Client: One arginine on a target helix stands out, sitting between two aspartates of my antibody Fv, one from each chain. The target is a matrixin family metalloprotease from Vulcanisaeta, possibly a single domain of it.

Target: MVFTKRLRGEQSLYHLRILKEVLHELGHSFGLDHCADPRCVMYFSNTIEDTDRKGPGYCQRCMARLRSLLR

Starting Fv: VH: QVQLVQSGAELKKPGSSVKVSCKASGYSYSYSYINWVKQAPGQGLEWIGRIETYYGKTHYNQDFKDKATLTVDKSTNTAYMELSSLRSEDTAVYYCARDSLYGAEDWGQGTLVTVSS VL: DIQMTQSPSTLSASVGDRVTITCKASENIDGVLSWYQQKPGKAPKLLIYGADNLQTGVPSRFSGSGSGTDFTLTISSLQPDDFATYYCGQDLRYSLTFGQGTKVEVK

This is the structural model for those sequences.
Amino acid sequence: MVFTKRLRGEQSLYHLRILKEVLHELGHSFGLDHCADPRCVMYFSNTIEDTDRKGPGYCQRCMARLRSLLR
Amino acid sequence: QVQLVQSGAELKKPGSSVKVSCKASGYSYSYSYINWVKQAPGQGLEWIGRIETYYGKTHYNQDFKDKATLTVDKSTNTAYMELSSLRSEDTAVYYCARDSLYGAEDWGQGTLVTVSS
Amino acid sequence: DIQMTQSPSTLSASVGDRVTITCKASENIDGVLSWYQQKPGKAPKLLIYGADNLQTGVPSRFSGSGSGTDFTLTISSLQPDDFATYYCGQDLRYSLTFGQGTKVEVK
């Protein structure tokens, strides 16, 4: 049980990092540039720490830009 | 605290060019945008363009595409704006402004460029 | 390009007055709008970002509201330090445009 929970935790972090990278590249494919907000998924990730610090969501400005680009 | 320090005032002749610098100091994010803004005497703010500090990617106001060239030297934390083929209507104060979080948060002190014959 | 129209162009007011400045976008910009204050000979200063978020160090008498195309900057009780020119700016499509400015001057 404890060992299985630890492995799920590491897989969850791994899957979250992949999700962030997918959403980041998807944003680029729809025409978003990098964002200067370090918590935005469009933030330029130079290190794994940058990726872990940012959330898997677009900030308010990037979301508005995305909505505008998808119209 | 981020501070933007711009180069000093310039007096130029028509047809020449000028290169204005904007040096960032203090704590800063590793990735930023630097905006350039024109303010002619007694006039409002006019956006020239912006440059991101890592790859040097630019967005230009269409009206300035053939007037302004934006560059960045990340080794010195310095952004540059070059204005070419100067004319009297280019006389203005030029600001650099760091775009973080959702707006142009930190502004340089401005650089007066005067174009006269 | 997205055009920003401010009103009024000039506003005469007294200390203690409630001041309202409006900014209209030529198309829906969601909330991607900022407000700036500029005093003569000085660089602009960010007051409000994202339409209604107060920048750090800005007095609470300043507030912003609106979304879509219509935005308002309000100064609840004008102070001597608030006589200045105010600009709105939108940045929806990586192309920042400013309103023409509103000068708030002594009545």
């Amino acid at each position: 049980m404890v060992f299985t929970k630890r492995l799920r935790g590491e897989q969850s972090l791994y899957h979250l990092r992949i999700l962030k990278e997918v959403l980041h590249e998807l944003g680029h494919s729809f025409g978003l540039d990098h964002c200067a907000d370090p918590r935005c998924v469009m933030y330029f990730s130079n290190t794994i720490e940058d990726t872990d610090r940012k959330g898997p969501g677009y900030c308010q400005r990037c979301m508005a830009r995305l909505r505008s680009l998808l119209r | 605290q981020v501070q933007l320090v711009q180069s000093g005032a310039e007096l130029k002749k028509p047809g020449s060019s000028v290169k204005v610098s904007c040096k960032a100091s203090g704590y800063s994010y590793s990735y930023s945008y630097i905006n350039w803004v024109k303010q002619a005497p007694g006039q409002g703010l006019e956006w020239i363009g912006r440059i991101e500090t890592y790859y040097g990617k630019t967005h230009y106001n269409q009206d300035f595409k053939d007037k302004a060239t934006l560059t960045v030297d990340k080794s010195t934390n310095t952004a540059y704006m070059e204005l070419s083929s100067l004319r009297s209507e280019d006389t203005a104060v030029y600001y650099c402004a760091r775009d973080s979080l959702y707006g142009a948060e930190d502004w340089g002190q401005g650089t007066l460029v005067t174009v006269s014959s | 390009d997205i055009q920003m129209t401010q009103s009024p162009s000039t506003l005469s007011a007294s200390v203690g007055d409630r001041v309202t400045i409006t900014c209209k976008a030529s198309e829906n910009i969601d909330g991607v709008l900022s407000w700036y204050q500029q005093k003569p000979g000085k660089a602009p200063k960010l007051l409000i970002y994202g339409a209604d978020n107060l920048q750090t160090g800005v007095p609470s008498r300043f507030s912003g509201s609106g979304s879509g195309t219509d935005f308002t900057l309000t100064i609840s009780s004008l102070q001597p330090d608030d006589f200045a020119t105010y600009y709105c700016g939108q940045d929806l499509r990586y192309s920042l445009t400013f309103g023409q400015g509103t000068k708030v001057e002594v009545k």

How do they meet?

Consultant: Structures and binding effects here all come from prediction rather than measurement. Numbering is sequential along each chain, and residues without a VH or VL label are the target's. Your arginine is R61, which forms salt bridges with VH D99 and VL D91. VL mostly covers the helix from Q60 to S68, while VH lies over loop residues D33 to P38, Y43 and F44. Each mutant is compared with its parent, the best design so far.

Client: What does VL N53K do?

Consultant: It is predicted to strengthen binding and becomes the parent. In CDR-L2, asparagine only grazes Q60, whereas the longer lysine hydrogen-bonds to it. VH Y31 also gains contact with A36, and VH Y102 a backbone hydrogen bond to R61, so the benefit may not be local.

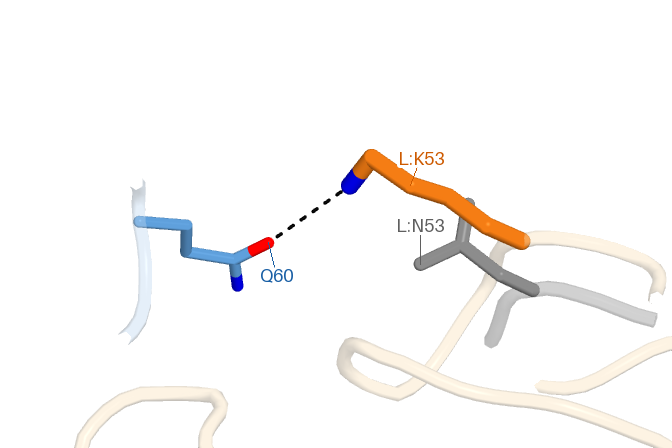
VL N53K beside Q60, with the old side chain gray, the new one orange and target residues blue. Dashes in these pictures mark polar contacts in a single prediction; the text goes by what most predictions agree on, which may be fewer bonds.

Client: And VL N28W?

Consultant: It is computed to be neutral, so the parent stays. This CDR-L1 asparagine just brushes R71, and tryptophan finds no lasting contact.

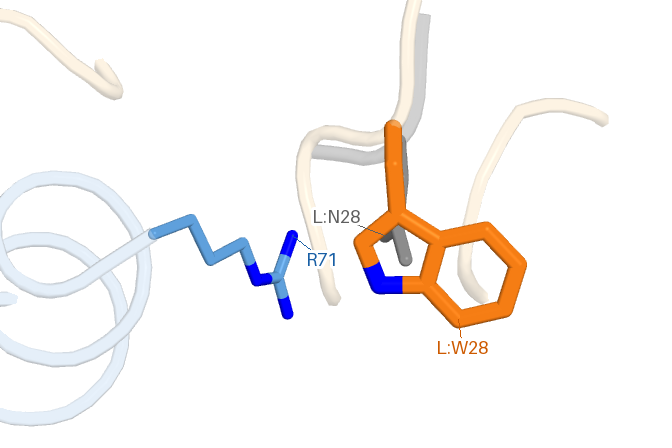
VL N28W with target R71.

Client: How about VH Y31F/S100L?

Consultant: The modelled interaction gets weaker. In CDR-H1, phenylalanine keeps the tyrosine's packing on H34, C35, A36 and F44 but loses Y43. In CDR-H3, leucine loses the serine's backbone hydrogen bond with D37, and VH Y102 lets go of C59 and its bond to R61. Either replacement could be responsible.

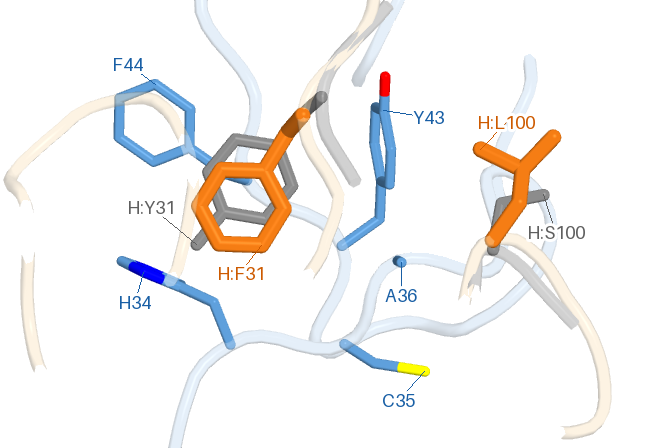
VH Y31F/S100L with target H34, C35, A36, Y43 and F44.

Client: What happens with VL V32W?

Consultant: It is predicted to be very harmful. The CDR-L1 valine rests on R61, and tryptophan touches both Q60 and R61. VH R50 gains a salt bridge with D33, but VH Y31 loses Y43 and VH Y33 loses A36. The large ring probably crowds the site and shifts the Fv.

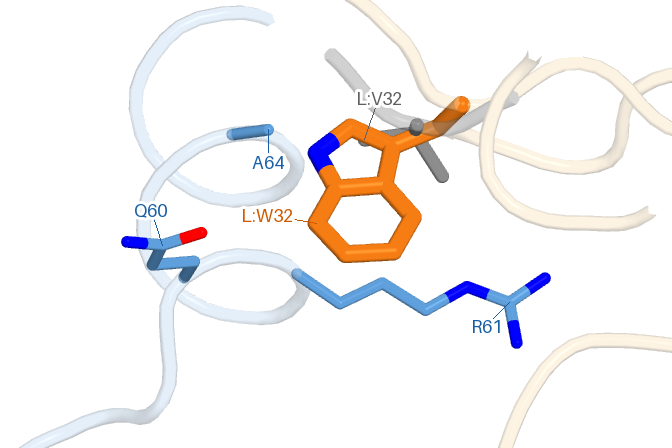
VL V32W with target Q60, R61 and A64.

Client: And VH L101G?

Consultant: This is computed to be favorable and is carried forward. Glycine gives up the leucine's packing on D37 and keeps the backbone hydrogen bond to R61, while VH Y102 loses its contacts with C59 and R61. Those losses don't explain a gain; perhaps CDR-H3 fits more easily without a side chain beside D37.

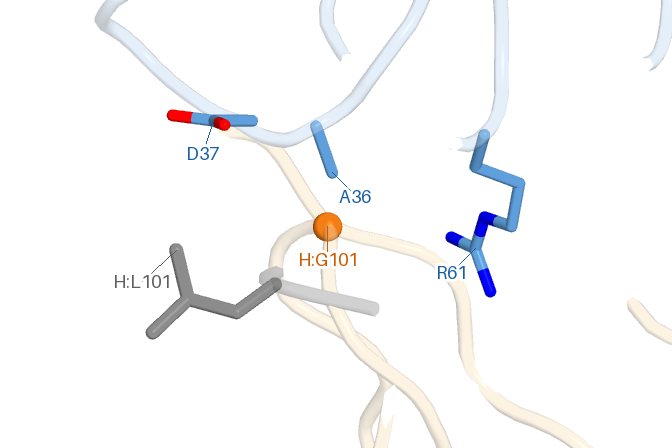
VH L101G with target A36, D37 and R61.

Client: What about VH S32D with VL D91F?

Consultant: Predicted binding weakens sharply. In CDR-L3, phenylalanine keeps the backbone hydrogen bond to R65 but forfeits the aspartate's salt bridges with R61 and R65. VH position 32 skims A36 either way, and VH S100 loses its bond with D37. The lost charge pairing is the likelier cause, though neither replacement is tested alone.

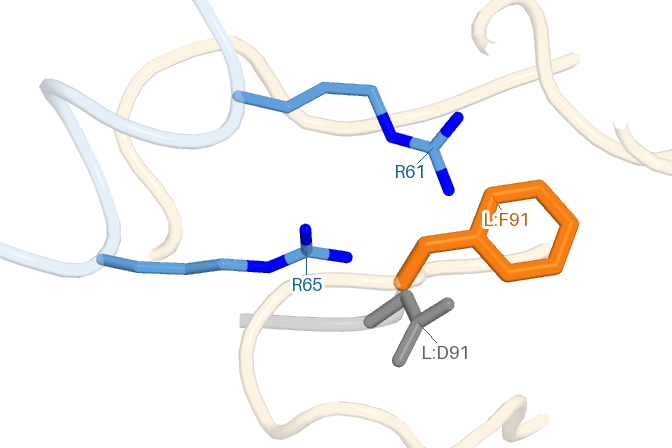
VL D91F with target R61 and R65.

Client: What does VL K53A do?

Consultant: It is predicted to be harmless, and the parent keeps lysine. Alanine loses the hydrogen bond to Q60, which suggests that this bond contributes little in the current parent, despite the earlier gain.

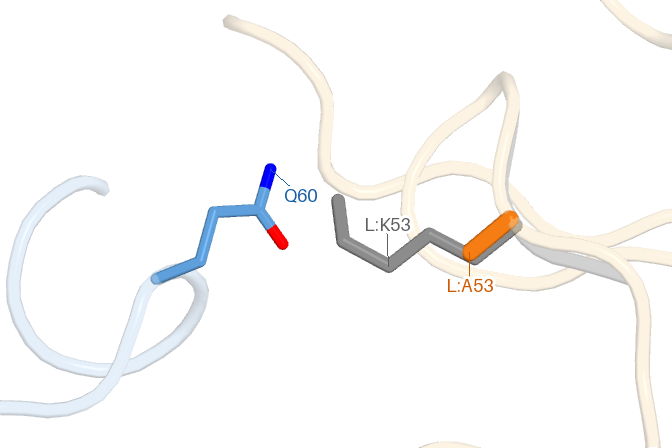
VL K53A with target Q60.

Client: And VH Y31F with VL Y94Q?

Consultant: The modelled interaction is about unchanged. This time phenylalanine keeps all the tyrosine's packing, including Y43. In CDR-L3, glutamine gives up packing on D33 but still hydrogen-bonds to that residue and lies against R65. The VH Y31 hydroxyl looks dispensable, pointing tentatively to VH S100L in the earlier pair.

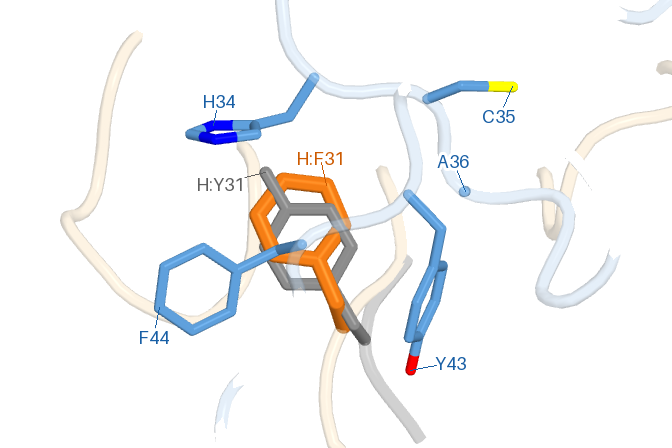
VH Y31F with target H34, C35, A36, Y43 and F44.

Client: How does VH S100N with VL G31N fare?

Consultant: It is computed to be neutral. The VH asparagine loses the backbone bond with D37, while the VL asparagine, in CDR-L1, packs on Q60, which glycine hardly reaches. VH Y31 and VH Y33 both leave A36. The effects may cancel, or all be small.

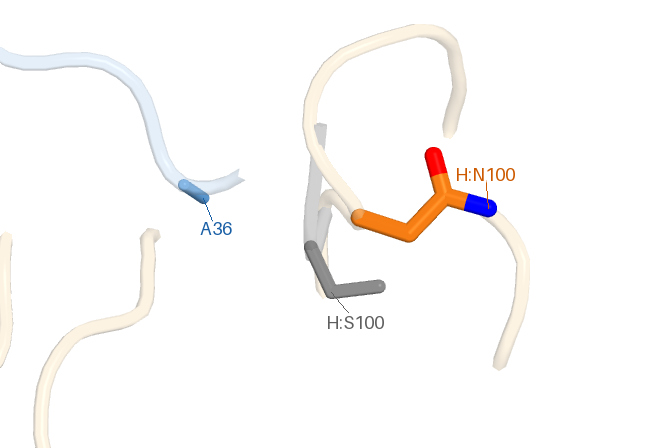
VH S100N with target A36.

Client: What about VH S32N?

Consultant: Predicted binding holds level. Serine and asparagine both make only glancing contact with A36, so little changes at the interface.

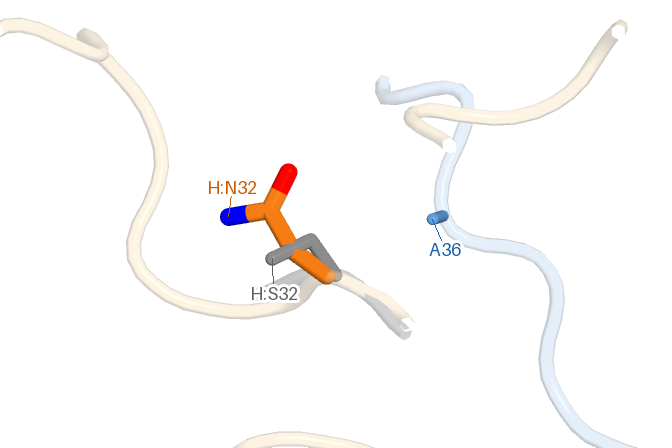
VH S32N with target A36.

Client: And VH D99F/G103Q?

Consultant: That pair is computed to be highly unfavorable. Phenylalanine loses the salt bridge with R61, and glutamine loses the glycine's faint contact with it. VH Y102 gains contacts with Q60 and R61, but VH Y31 leaves C35 and A36, and VH S100 loses its bond with D37. I suspect R61 again misses an acidic partner, although the glutamine may contribute.

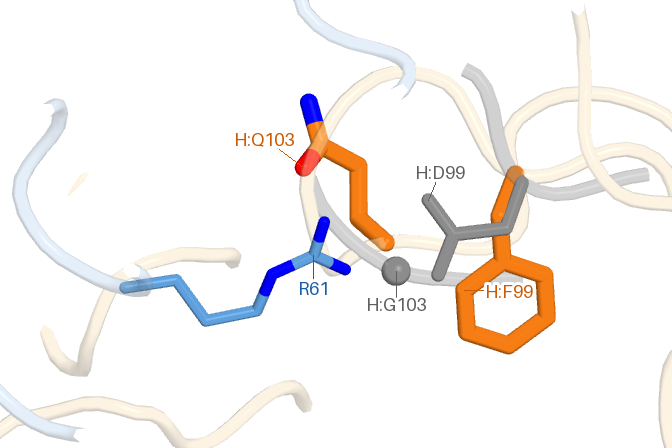
VH D99F/G103Q with target R61.

Client: What comes of VH S100G/G101P?

Consultant: It is predicted to weaken binding. VH position 100 switches its backbone bond from D37 to R61, while proline loses the glycine's bond to R61 and packs on D37. VH Y31 and VH Y33 lose A36 too. The loop seems to reseat, but the pair doesn't show which replacement drives that.

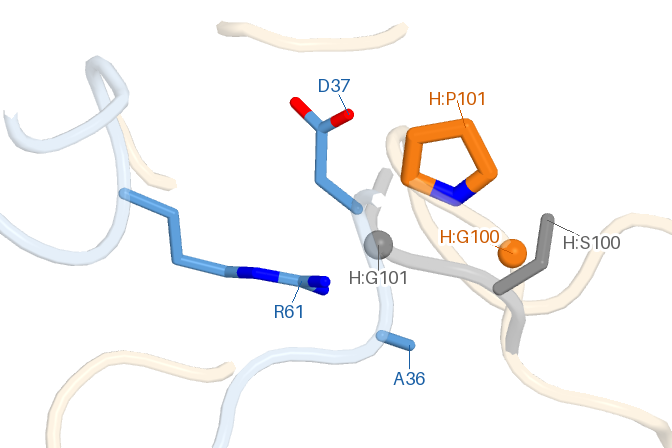
VH S100G/G101P with target A36, D37 and R61.

Client: And VH G101S with VL G50S?

Consultant: The modelled interaction gets weaker. The VH serine keeps the bond to R61 and adds packing on D37. In CDR-L2, the VL serine loses the glycine's backbone hydrogen bond to Q60, and VL K53 loses its bond there too. Either site may have little room for a side chain.

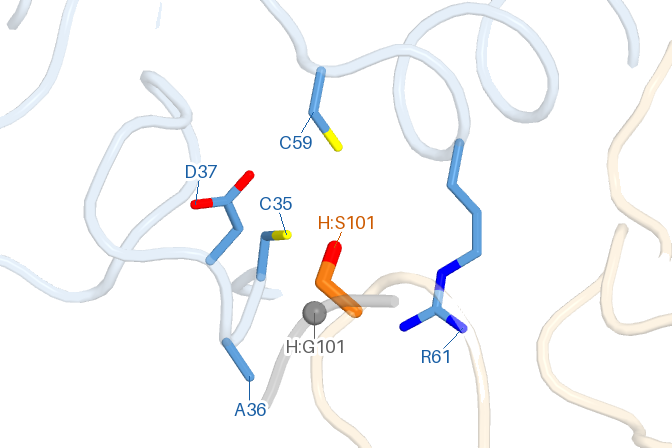
VH G101S with target C35, A36, D37, C59 and R61.

Client: How about VH Y54H?

Consultant: It is predicted to be harmless, with no gain to keep. The CDR-H2 tyrosine packs on F44 and N46 and hydrogen-bonds to N46. Histidine retains only F44, so a ring against that phenylalanine may be enough.

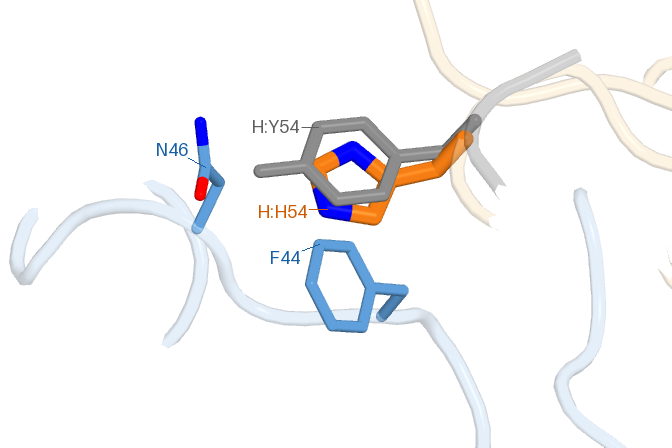
VH Y54H with target F44 and N46.

Client: What about VH G101P alone?

Consultant: It is computed to be unfavorable. Proline trades the backbone bond to R61 for packing on A36 and D37. VH S100 switches from D37 to R61, and VH Y31 and VH Y33 leave A36. Proline thus suffices for the earlier rearrangement, plausibly because its ring adds bulk and constrains the backbone.

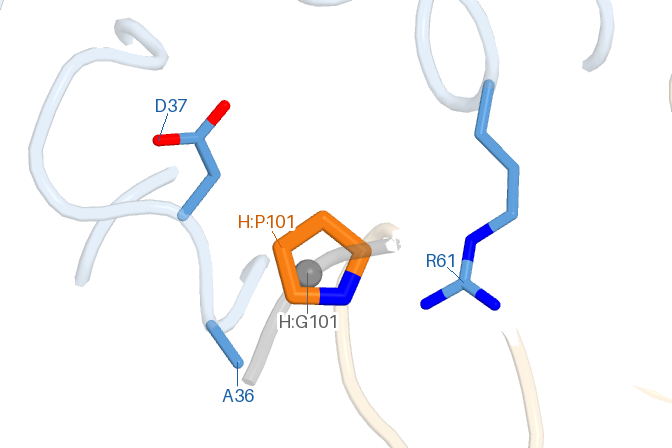
VH G101P with target A36, D37 and R61.

Client: And VH S32Y/S100G?

Consultant: The pair is predicted to be helpful and becomes the parent. Tyrosine, like serine, only grazes A36, and glycine preserves the backbone bond with D37. VH Y29 gains packing on R53, while VH Y31 loses A36. These contacts don't clearly account for the gain, and neither replacement can take sole credit.

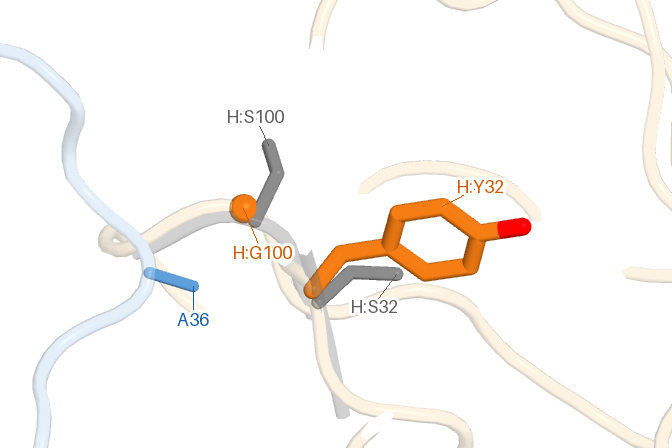
VH S32Y/S100G with target A36.

Client: What does VH S30T/G101P do?

Consultant: Binding is predicted to weaken. In CDR-H1, threonine brushes Y43 just as serine does. The glycine at VH position 101 now touches the target only lightly, whereas proline packs on D37, and VH G100 swaps its bond from D37 to R61. That repeated pattern implicates proline.

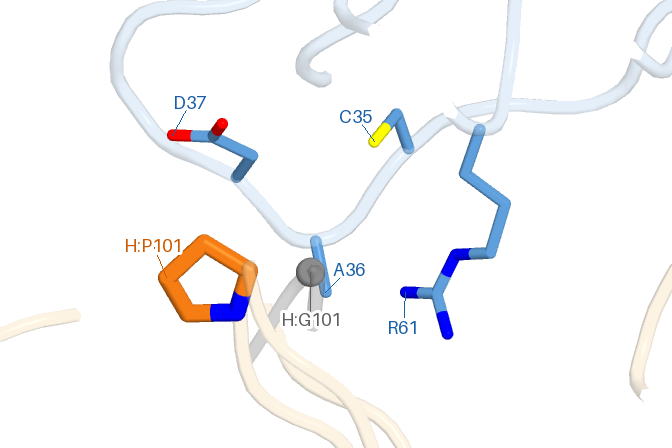
VH G101P with target C35, A36, D37 and R61.

Client: And VH G100F?

Consultant: It is predicted to be harmful. The backbone bond with D37 survives, but the ring adds no packing, and VH Y54 no longer packs on N46. The contacts explain little, though bulk may suit this turn poorly, as VH S100L also hints.

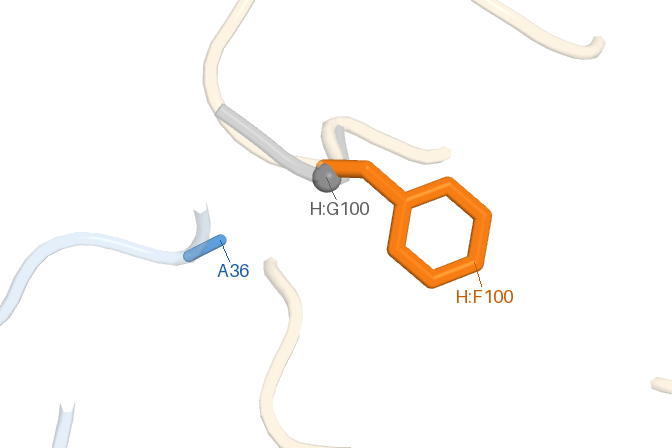
VH G100F with target A36.

Client: Which design comes out best overall?

Consultant: The one with VH S32Y/S100G/L101G and VL N53K. It is predicted to bind much more strongly than the start, with moderate confidence in the modelled interface.

Its sequences are: VH: QVQLVQSGAELKKPGSSVKVSCKASGYSYSYYYINWVKQAPGQGLEWIGRIETYYGKTHYNQDFKDKATLTVDKSTNTAYMELSSLRSEDTAVYYCARDGGYGAEDWGQGTLVTVSS VL: DIQMTQSPSTLSASVGDRVTITCKASENIDGVLSWYQQKPGKAPKLLIYGADKLQTGVPSRFSGSGSGTDFTLTISSLQPDDFATYYCGQDLRYSLTFGQGTKVEVK

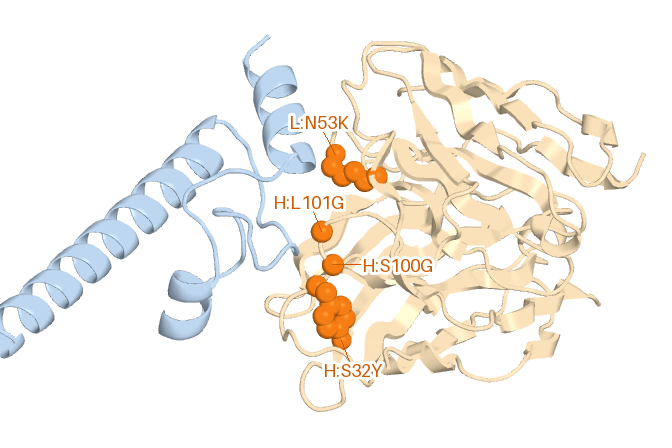
The final complex, with the target pale blue, the binder pale orange and side chains that differ from the start as orange spheres.

Client: What does this target want from a binder?

Consultant: The predictions favor aspartates at VH 99 and VL 91, facing R61 and, for the latter, R65. Both mutants lacking one lose heavily, though each has a second replacement. They also favor a compact residue such as valine at VL 32, and glycines at VH 100 and 101 beside D37, with the evidence clearest at 101.

Aromatic rings at VH 31 and VH 54 cover the F44 patch, apparently without needing hydroxyls, and VL 94 can hydrogen-bond to D33 as tyrosine or glutamine. VH K57 pairs with D33 and VL D30 with R67, but neither is varied. VL 53 accepts lysine or alanine, while the value of VH Y32 by itself is unresolved.

The predictions argue against tryptophan at VL 32, proline at VH 101, large hydrophobic side chains at VH 100, and removing either acidic partner of R61.